# A nanobody against a Lysobacter DUF4189 protein

The starting design is a 117-residue nanobody that sits mainly against the strands of its target, a DUF4189 domain-containing protein (possibly one domain of it) from an unclassified Lysobacter.

Target: MGAPSAGQPSQPRGPQWQSRFGAMSIDYTRGKLGTASNMANTRKAEKAAIAQCRANGGDDSSCKKNLLSWGNGCGVVAWGASFAAMRSGASVDAAAGEALQVCGQNTGDCQIYYSGCSYPVQY

Starting nanobody: EVQLVESGGGLVQPGGSLRLSCVGSGRNSNLVNSGWYRQAPGQEPEFLARIYFLGRTDYADSVKGRFTISRDLAKSTVYLQMDYLKPEDTAVYYCNADSFYSPNPAWGQGTQVTVSS

In silico complex, binder last:
Amino acid sequence: MGAPSAGQPSQPRGPQWQSRFGAMSIDYTRGKLGTASNMANTRKAEKAAIAQCRANGGDDSSCKKNLLSWGNGCGVVAWGASFAAMRSGASVDAAAGEALQVCGQNTGDCQIYYSGCSYPVQY
Amino acid sequence: EVQLVESGGGLVQPGGSLRLSCVGSGRNSNLVNSGWYRQAPGQEPEFLARIYFLGRTDYADSVKGRFTISRDLAKSTVYLQMDYLKPEDTAVYYCNADSFYSPNPAWGQGTQVTVSS
Repeated sequence: MGAPSAGQPSQPRGPQWQSRFGAMSIDYTRGKLGTASNMANTRKAEKAAIAQCRANGGDDSSCKKNLLSWGNGCGVVAWGASFAAMRSGASVDAAAGEALQVCGQNTGDCQIYYSGCSYPVQY
Repeated sequence: EVQLVESGGGLVQPGGSLRLSCVGSGRNSNLVNSGWYRQAPGQEPEFLARIYFLGRTDYADSVKGRFTISRDLAKSTVYLQMDYLKPEDTAVYYCNADSFYSPNPAWGQGTQVTVSS
């Protein structure tokens, strides 16, 4: 009996969301960055970022070692005179604020040199 | 790709100083690994100095103590300060640099340095 529940709220069905994932990989010795956005899962994002880091001239072991992934948000790279920081957050501003703070605690001249977002998609 | 333009060369007396600049522009102009080279006519190119992504530097023995590489990340610029110049330093000076996204460095067109009395 699928009777309407008089005690249950009659709520419209909410939006349907699909998570999206991103990743960054960096070779700190050679200064090579690989990135991926809007991937279906973390594993795909990480593999794509590592592959791009290598394609851009990064060393395989460094590209695999220095990896950051996130879901439904943004990643950034801050870079200064003698330090770089990778951070993620719910927005570019949130990730950038943290990345610049960490970078600035370690060196001067810090700025954002990459940002990329992988927000959930609605269907 | 990054494009590089050197400047600051010229004629200088022995013992003098010059500061060369290498400005990066274009797509992906972040100079993550930059170096200076020189070539006199009829000679092989000579490495002089390099600055790496996180600021470490290397120098050729022939210029150590006289030349200093530095950079300004916000201006996408790499510098070579050259002190105590000698006639043997006469050459065309080239910079190279790569970016986060390129496996091969770009080269500038060069700037002439002439040291003579």

Numbering runs sequentially along each chain, not by an antibody scheme. All structures and effects on binding here are computed, not measured.

The binder's CDR3 runs along the target's Lys32 and Leu33, held by backbone hydrogen bonds and a salt bridge. CDR2 supplies the hydrophobic Phe53 and Leu54, while CDR1 and the framework meet the target around Trp79 and Tyr113. Each mutant is built on, and compared with, the best design so far, called the incumbent.

## CDR3 beside the target's Leu33

The binder's Tyr101 rests on the target's Leu33, and the backbone of Ser102 hydrogen-bonds to the target's Lys32. What happens with Y101R and S102T together?

Result: predicted binding is far weaker, and the mutant cannot be placed reliably. A charge beside leucine may be unwelcome, or threonine may crowd the backbone; the pair does not separate these.

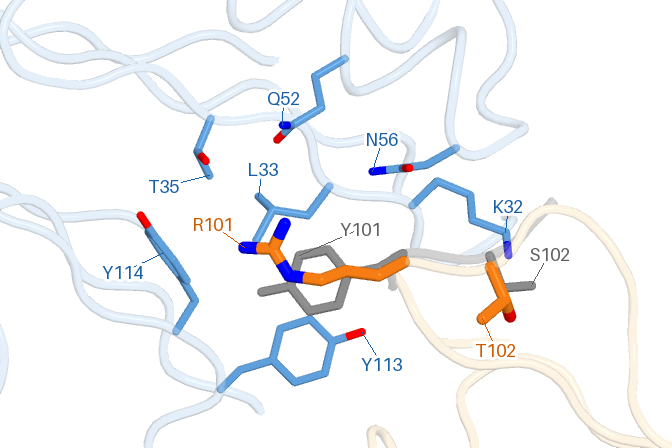
Y101R and S102T near the target's Lys32 and Leu33, with old side chains gray, new ones orange and target residues blue. These views use one predicted model apiece and draw its polar contacts as dashes; the text goes by what most predictions agree on, which may be fewer bonds.

What about Y101F, which removes only the hydroxyl from the ring lying on Leu33?

Result: the mutant is predicted to bind more tightly and becomes the incumbent. Phe101 keeps Leu33 and also reaches the target's Thr35 and Tyr114. A wholly nonpolar ring probably settles more easily on this patch.

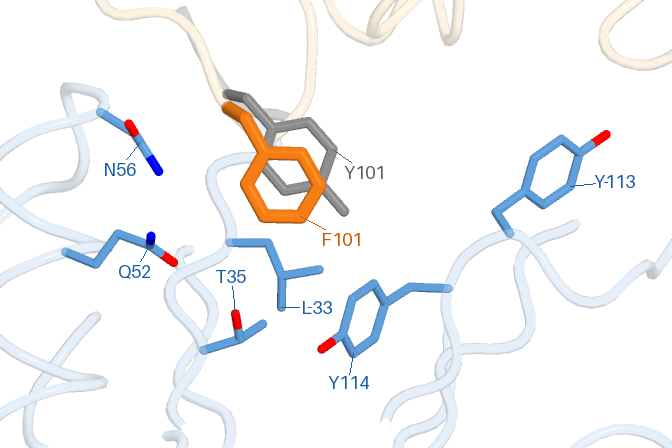
Y101F with the target's Leu33, Thr35 and Tyr114.

## CDR2 and the target's aromatic residues

The binder's Leu54 lies against the target's Tyr28, Ser82 and Phe83. How does L54D, similar in size but negatively charged, fare there?

Result: a large predicted loss, with no dependable pose. Aspartate would probably have to shed water between aromatic rings with no countercharge to compensate.

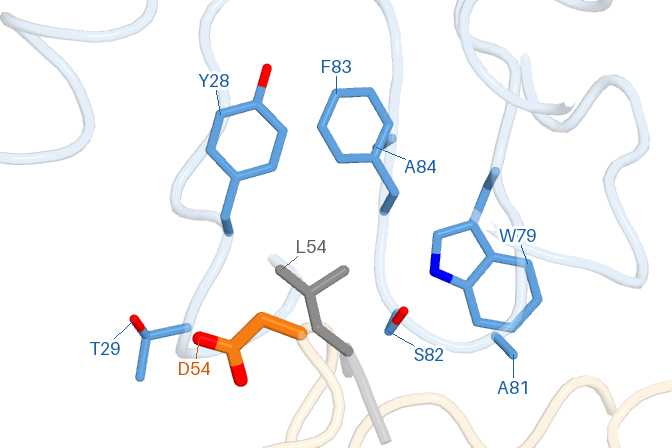
L54D among the target's Tyr28, Ser82 and Phe83.

And L54G, which takes away the side chain touching those three residues?

Result: this too is computed to be strongly unfavorable, and the docking is uncertain. Since glycine adds no charge, leucine's nonpolar bulk seems to matter in itself, though a looser loop could contribute.

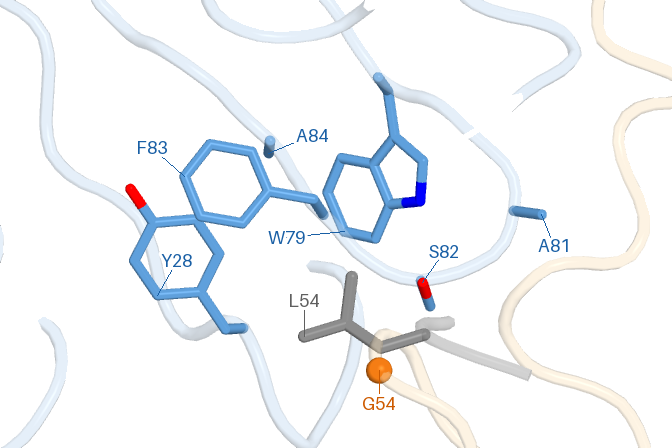
L54G beside the target's Tyr28, Ser82 and Phe83.

The binder's Phe53 nestles among the target's Ile26, Tyr28, Gly31, Trp79 and Ala84, while Asn30 in CDR1 only grazes Trp79 and Tyr113. What follows from N30L with F53T?

Result: the pair is predicted to bind much more weakly. Leu30 meets Tyr113 and Thr53 hydrogen-bonds to the Tyr28 backbone, but position 53 loses Ile26, Gly31 and Ala84, and the binder's Asp98 loses its salt bridge to Lys32. The missing ring is the likelier cause, although neither replacement is isolated.

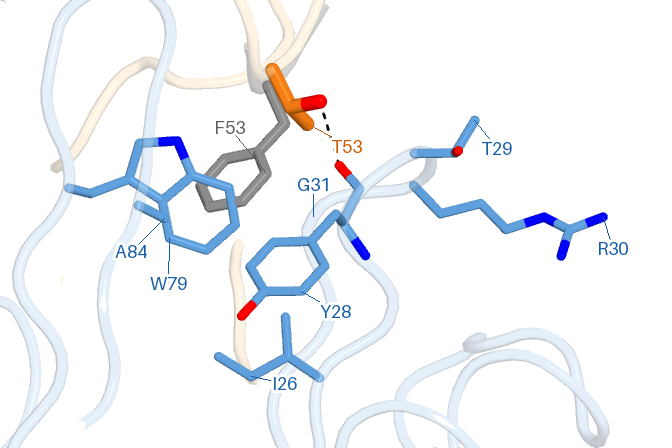
F53T with the target's Ile26, Tyr28, Gly31, Trp79 and Ala84.

## Along CDR3 and CDR2

The binder's Ser99 bonds through its backbone to the target's Lys32, and Phe101 covers Leu33, Thr35 and Tyr114. What do S99N and F101L do?

Result: predicted binding is much weaker, and no trustworthy complex emerges. Leucine may cover less of the patch than a flat ring does, or asparagine may disturb the loop.

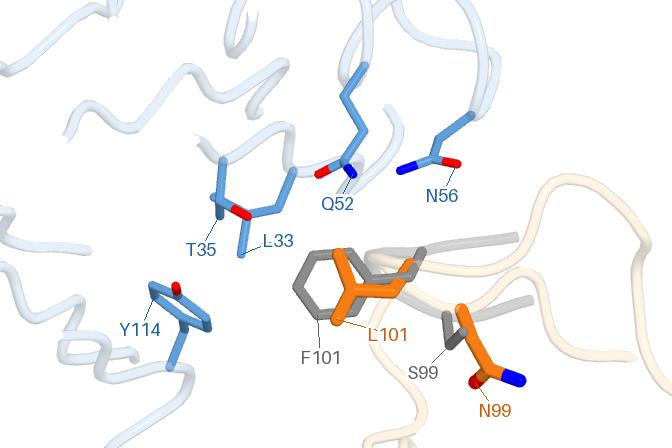
S99N and F101L, with the target's Leu33, Thr35 and Tyr114.

Ser99 contacts Lys32 through its main chain. Does the side chain matter, as in S99M alone?

Result: it does, for the predicted loss is large and the pose unresolved. The contacts do not explain this; perhaps a long side chain upsets the shape of CDR3.

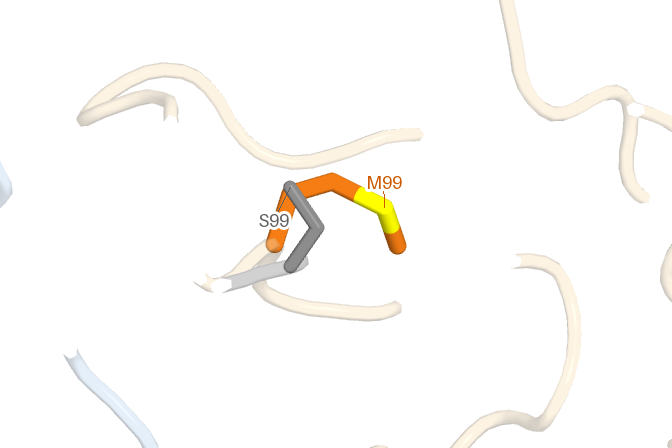
S99M, with no target residue near enough to draw.

Back at Leu54, against Tyr28, Ser82 and Phe83, how does the rigid, nonpolar ring of L54P do?

Result: it is computed to be highly unfavorable. Pro54 retains only Ser82, and neighboring Phe53 trades the target's Ile26 and Gly31 for Ser82 and Phe83. Proline appears to reshape the loop and shift the aromatic ring from its seat.

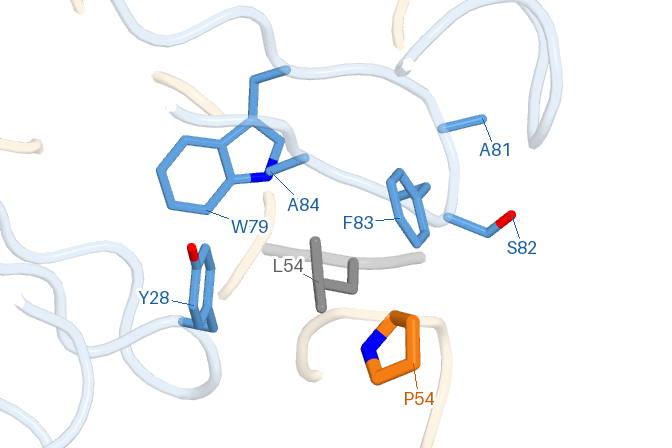
L54P near the target's Tyr28, Ser82 and Phe83.

L54I rearranges the side chain at that same site, while D98N neutralizes the binder's salt-bridge partner for Lys32. What do they yield together?

Result: a steep predicted loss, without a credible docked arrangement. Giving up the charge pair could be costly, but so could the change of shape at 54.

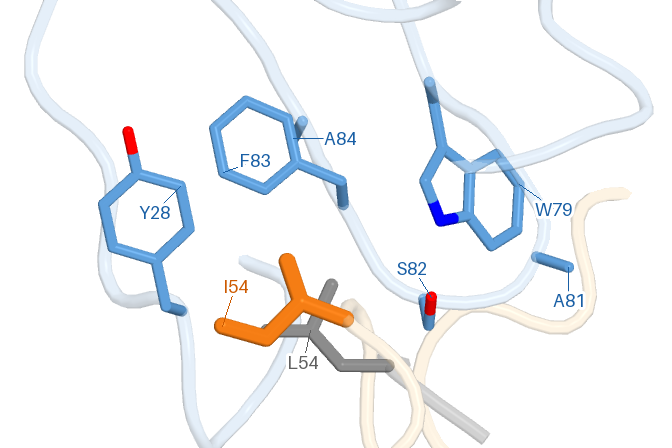
L54I, from the double mutant, with the target's Tyr28, Ser82 and Phe83.

What if S99R puts a long, positive side chain where serine's backbone binds Lys32?

Result: the mutant is predicted to bind far more weakly, and its position is undetermined. Repulsion from the lysine is possible, but neutral methionine fares poorly too, so size is the simpler explanation.

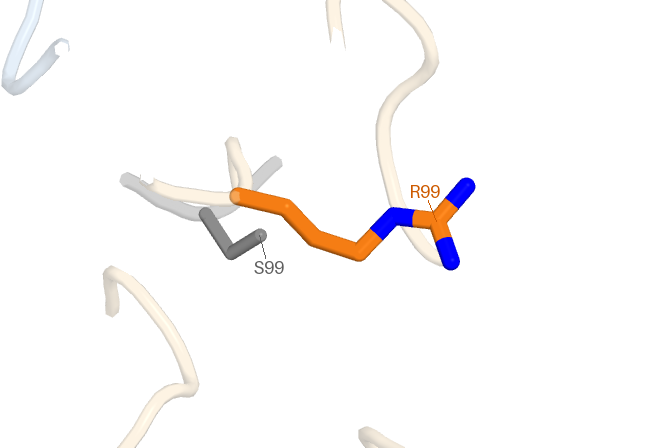
S99R, with no target residue within drawing range.

What does L54I do at Tyr28, Ser82 and Phe83 when Asp98 is left in place?

Result: predicted binding is again far weaker. Ile54 keeps Ser82 and Phe83 but misses Tyr28, although the binder's Asn33 gains a hydrogen bond to the backbone of the target's Arg30. Branching next to the main chain probably fits badly here. The earlier pair therefore tells us little about D98N.

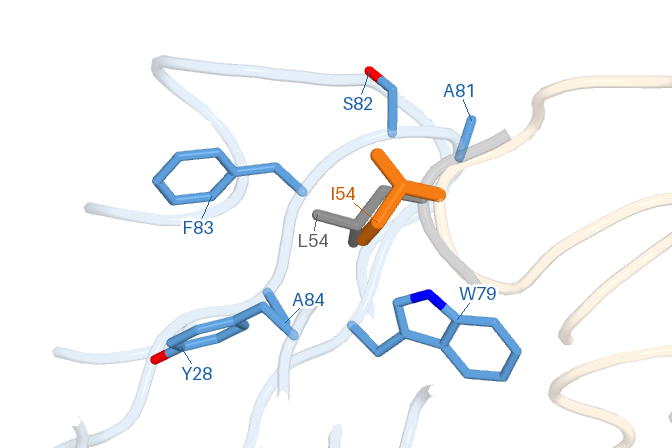
L54I alone, with the target's Tyr28, Ser82 and Phe83.

The binder's Leu31 just brushes the target's Trp79. How does L31I fare alongside L54V, a shorter side chain for the Tyr28, Ser82 and Phe83 site?

Result: a predicted loss, though a milder one than with isoleucine at 54. Ile31 still only brushes Trp79, Val54 touches Ser82 alone, and the Asn33 bond appears again. Valine's short reach may be responsible, but the contacts do not explain why this pair suffers less.

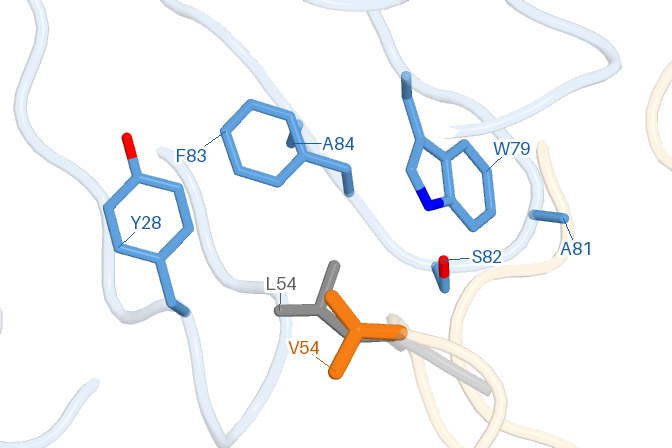
L54V beside the target's Tyr28, Ser82 and Phe83.

In CDR3, the Ser102 backbone binds Lys32, and Pro103 leans on Asn56 in a target helix. What comes of S102N with P103L?

Result: the combination is computed to be very unfavorable, leaving the binding mode unclear. Losing proline may slacken the loop, or position 102 may need to stay small.

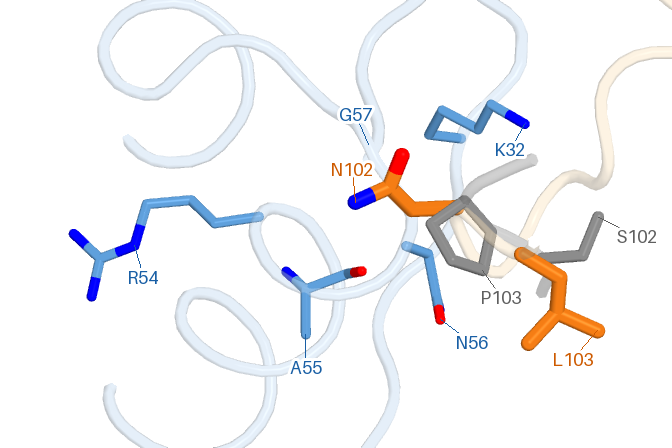
S102N and P103L laid onto the incumbent's pose, near the target's Lys32, Ala55 and Asn56.

The binder's Gly55 makes only glancing contact with the target's Ala81. What does the long side chain of G55R bring?

Result: predicted binding is weaker. Arg55 lies against Ala81, but the framework's Arg71 loses its hydrogen bond to that residue's backbone, and Phe101 leaves Tyr114. Despite new contacts elsewhere, one arginine may be displacing a better-placed one.

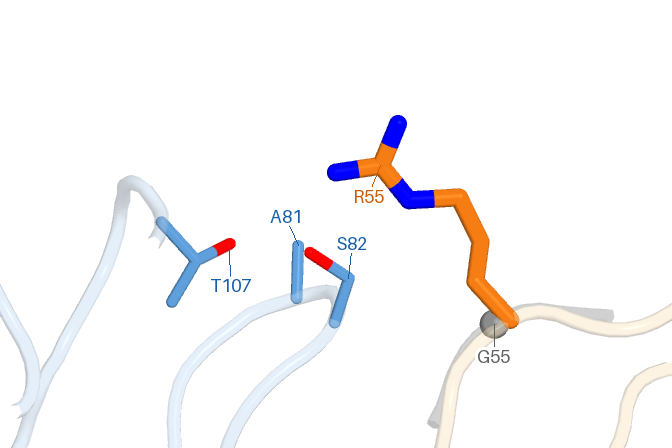
G55R with the target's Ala81 and Ser82.

## CDR1 and its neighboring loops

Asn30 of the binder skims the target's Trp79 and Tyr113. What happens when N30G removes its side chain?

Result: a predicted gain, and a new incumbent. Gly30 skims the same residues, the binder's Phe100 gains contact with Tyr113, and Asn33 bonds to the Arg30 backbone, while Phe101 gives up Thr35 and Tyr114. Glycine may let the loops settle better. The Asn33 bond also occurs in poorer mutants, so it is no guarantee of a gain.

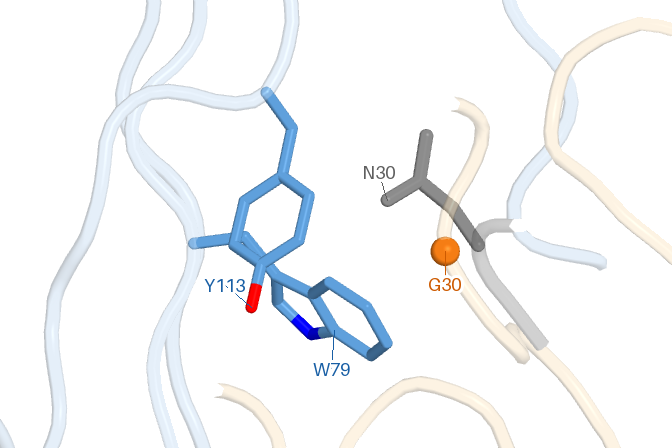
N30G near the target's Trp79 and Tyr113.

The binder's Tyr52 has no persistent contact with the target, and Ser99 has its backbone bond to Lys32. How do Y52L and S99T fare?

Result: the mutant is predicted to bind more tightly, so both replacements join the incumbent. Leu52 makes no lasting contact either, and Thr99 keeps the bond. With contacts unchanged, the benefit may lie in loop shape, and neither replacement can claim it alone.

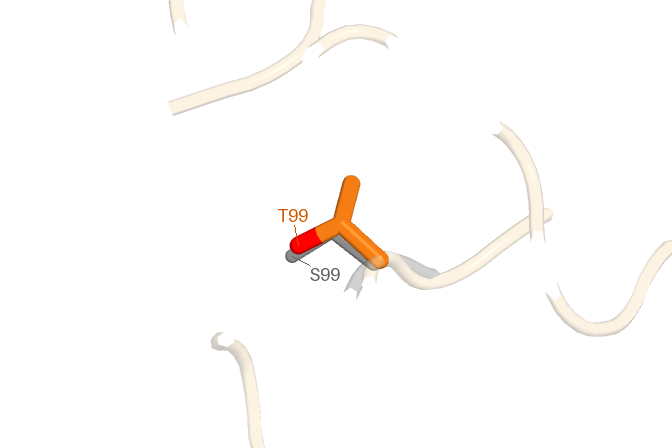
S99T, with no target residue close enough to appear.

Gly30 lightly touches Trp79 and Tyr113, and Asp98 pairs with Lys32. What is the effect of two positive charges, G30K and D98R?

Result: predicted binding is much weaker. Lys30 reaches Tyr113, but Arg98 now sits near the like-charged Lys32, and Phe53 loses Ile26. Turning attraction into repulsion is the likely cost, though abandoning glycine may add to it.

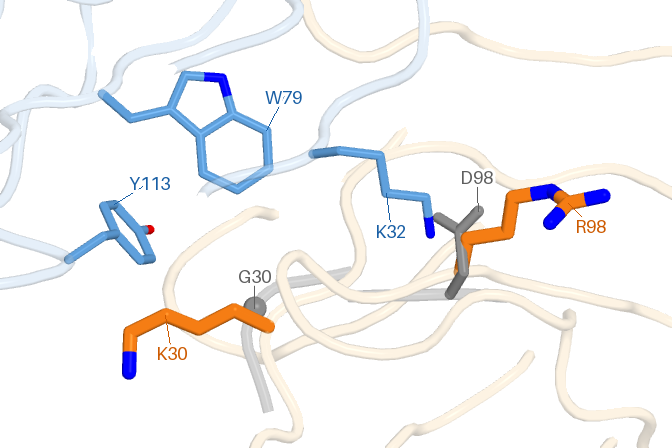
G30K and D98R with the target's Lys32, Trp79 and Tyr113.

In this incumbent, Leu54 rests on the target's Ser82 and Phe83. How does L54R, long and charged at its tip, compare?

Result: a large predicted loss. Arg54 makes only faint contact with Tyr28, Ala81 and Ser82, and Phe53 slips off Ile26. Arginine seems unable to reproduce leucine's compact nonpolar fit.

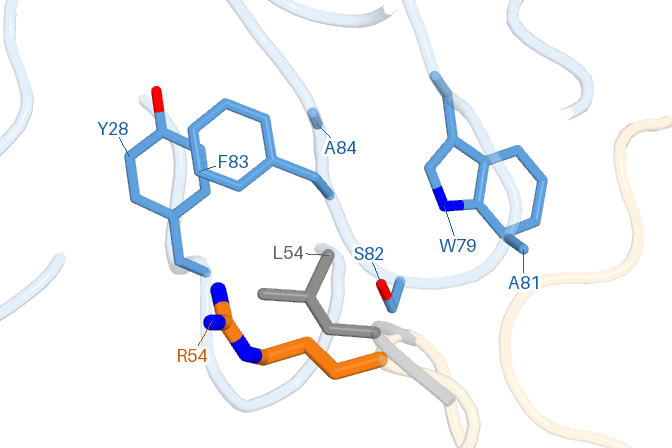
L54R among the target's Tyr28, Ala81, Ser82 and Phe83.

Phe53 sits among Ile26, Tyr28, Gly31, Trp79 and Ala84. What does adding a hydroxyl, F53Y, do?

Result: it is computed to be strongly unfavorable. Tyr53 keeps Tyr28, Gly31 and Trp79 and picks up Arg30, but loses Ile26 and Ala84. The nonpolar pocket probably cannot accommodate the hydroxyl, forcing the ring to shift.

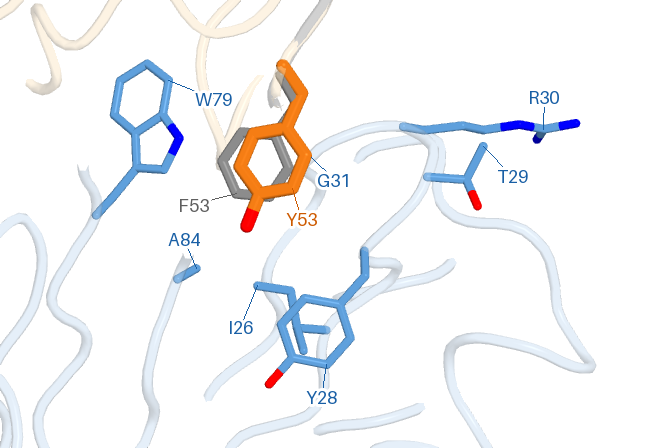
F53Y with the target's Ile26, Tyr28, Arg30, Trp79 and Ala84.

## The whole interface

The best design carries N30G, Y52L, S99T and Y101F. It is predicted to bind far more tightly than the start, with a confidently modelled interface.

Final nanobody: EVQLVESGGGLVQPGGSLRLSCVGSGRNSGLVNSGWYRQAPGQEPEFLARILFLGRTDYADSVKGRFTISRDLAKSTVYLQMDYLKPEDTAVYYCNADTFFSPNPAWGQGTQVTVSS

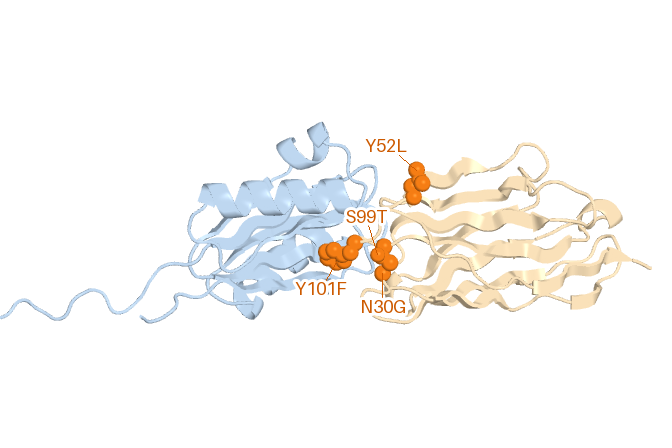
The final complex, with the target pale blue, the binder pale orange and side chains that differ from the start as orange spheres.

What does this target want from a binder? In CDR2, the predictions favor phenylalanine at 53, in the pocket around the target's Ile26, Tyr28 and Trp79, and leucine at 54, against Ser82 and Phe83. Glycine is preferred to arginine at 55, where the binder's Arg71 bonds to the target's Ala81.

In CDR3, they favor a small serine or threonine at 99, phenylalanine at 101 over the target's Leu33 and, on evidence from double mutants only, keeping Asp98 opposite Lys32 along with Ser102 and Pro103. Glycine suits position 30 in CDR1. The binder's Val32, Leu73 and Phe100 also meet the target's Trp79, but are never varied.

The predictions argue against a hydroxyl on either ring at 53 or 101, any of the tested substitutes for Leu54, long side chains at 99, and a positive charge facing Lys32.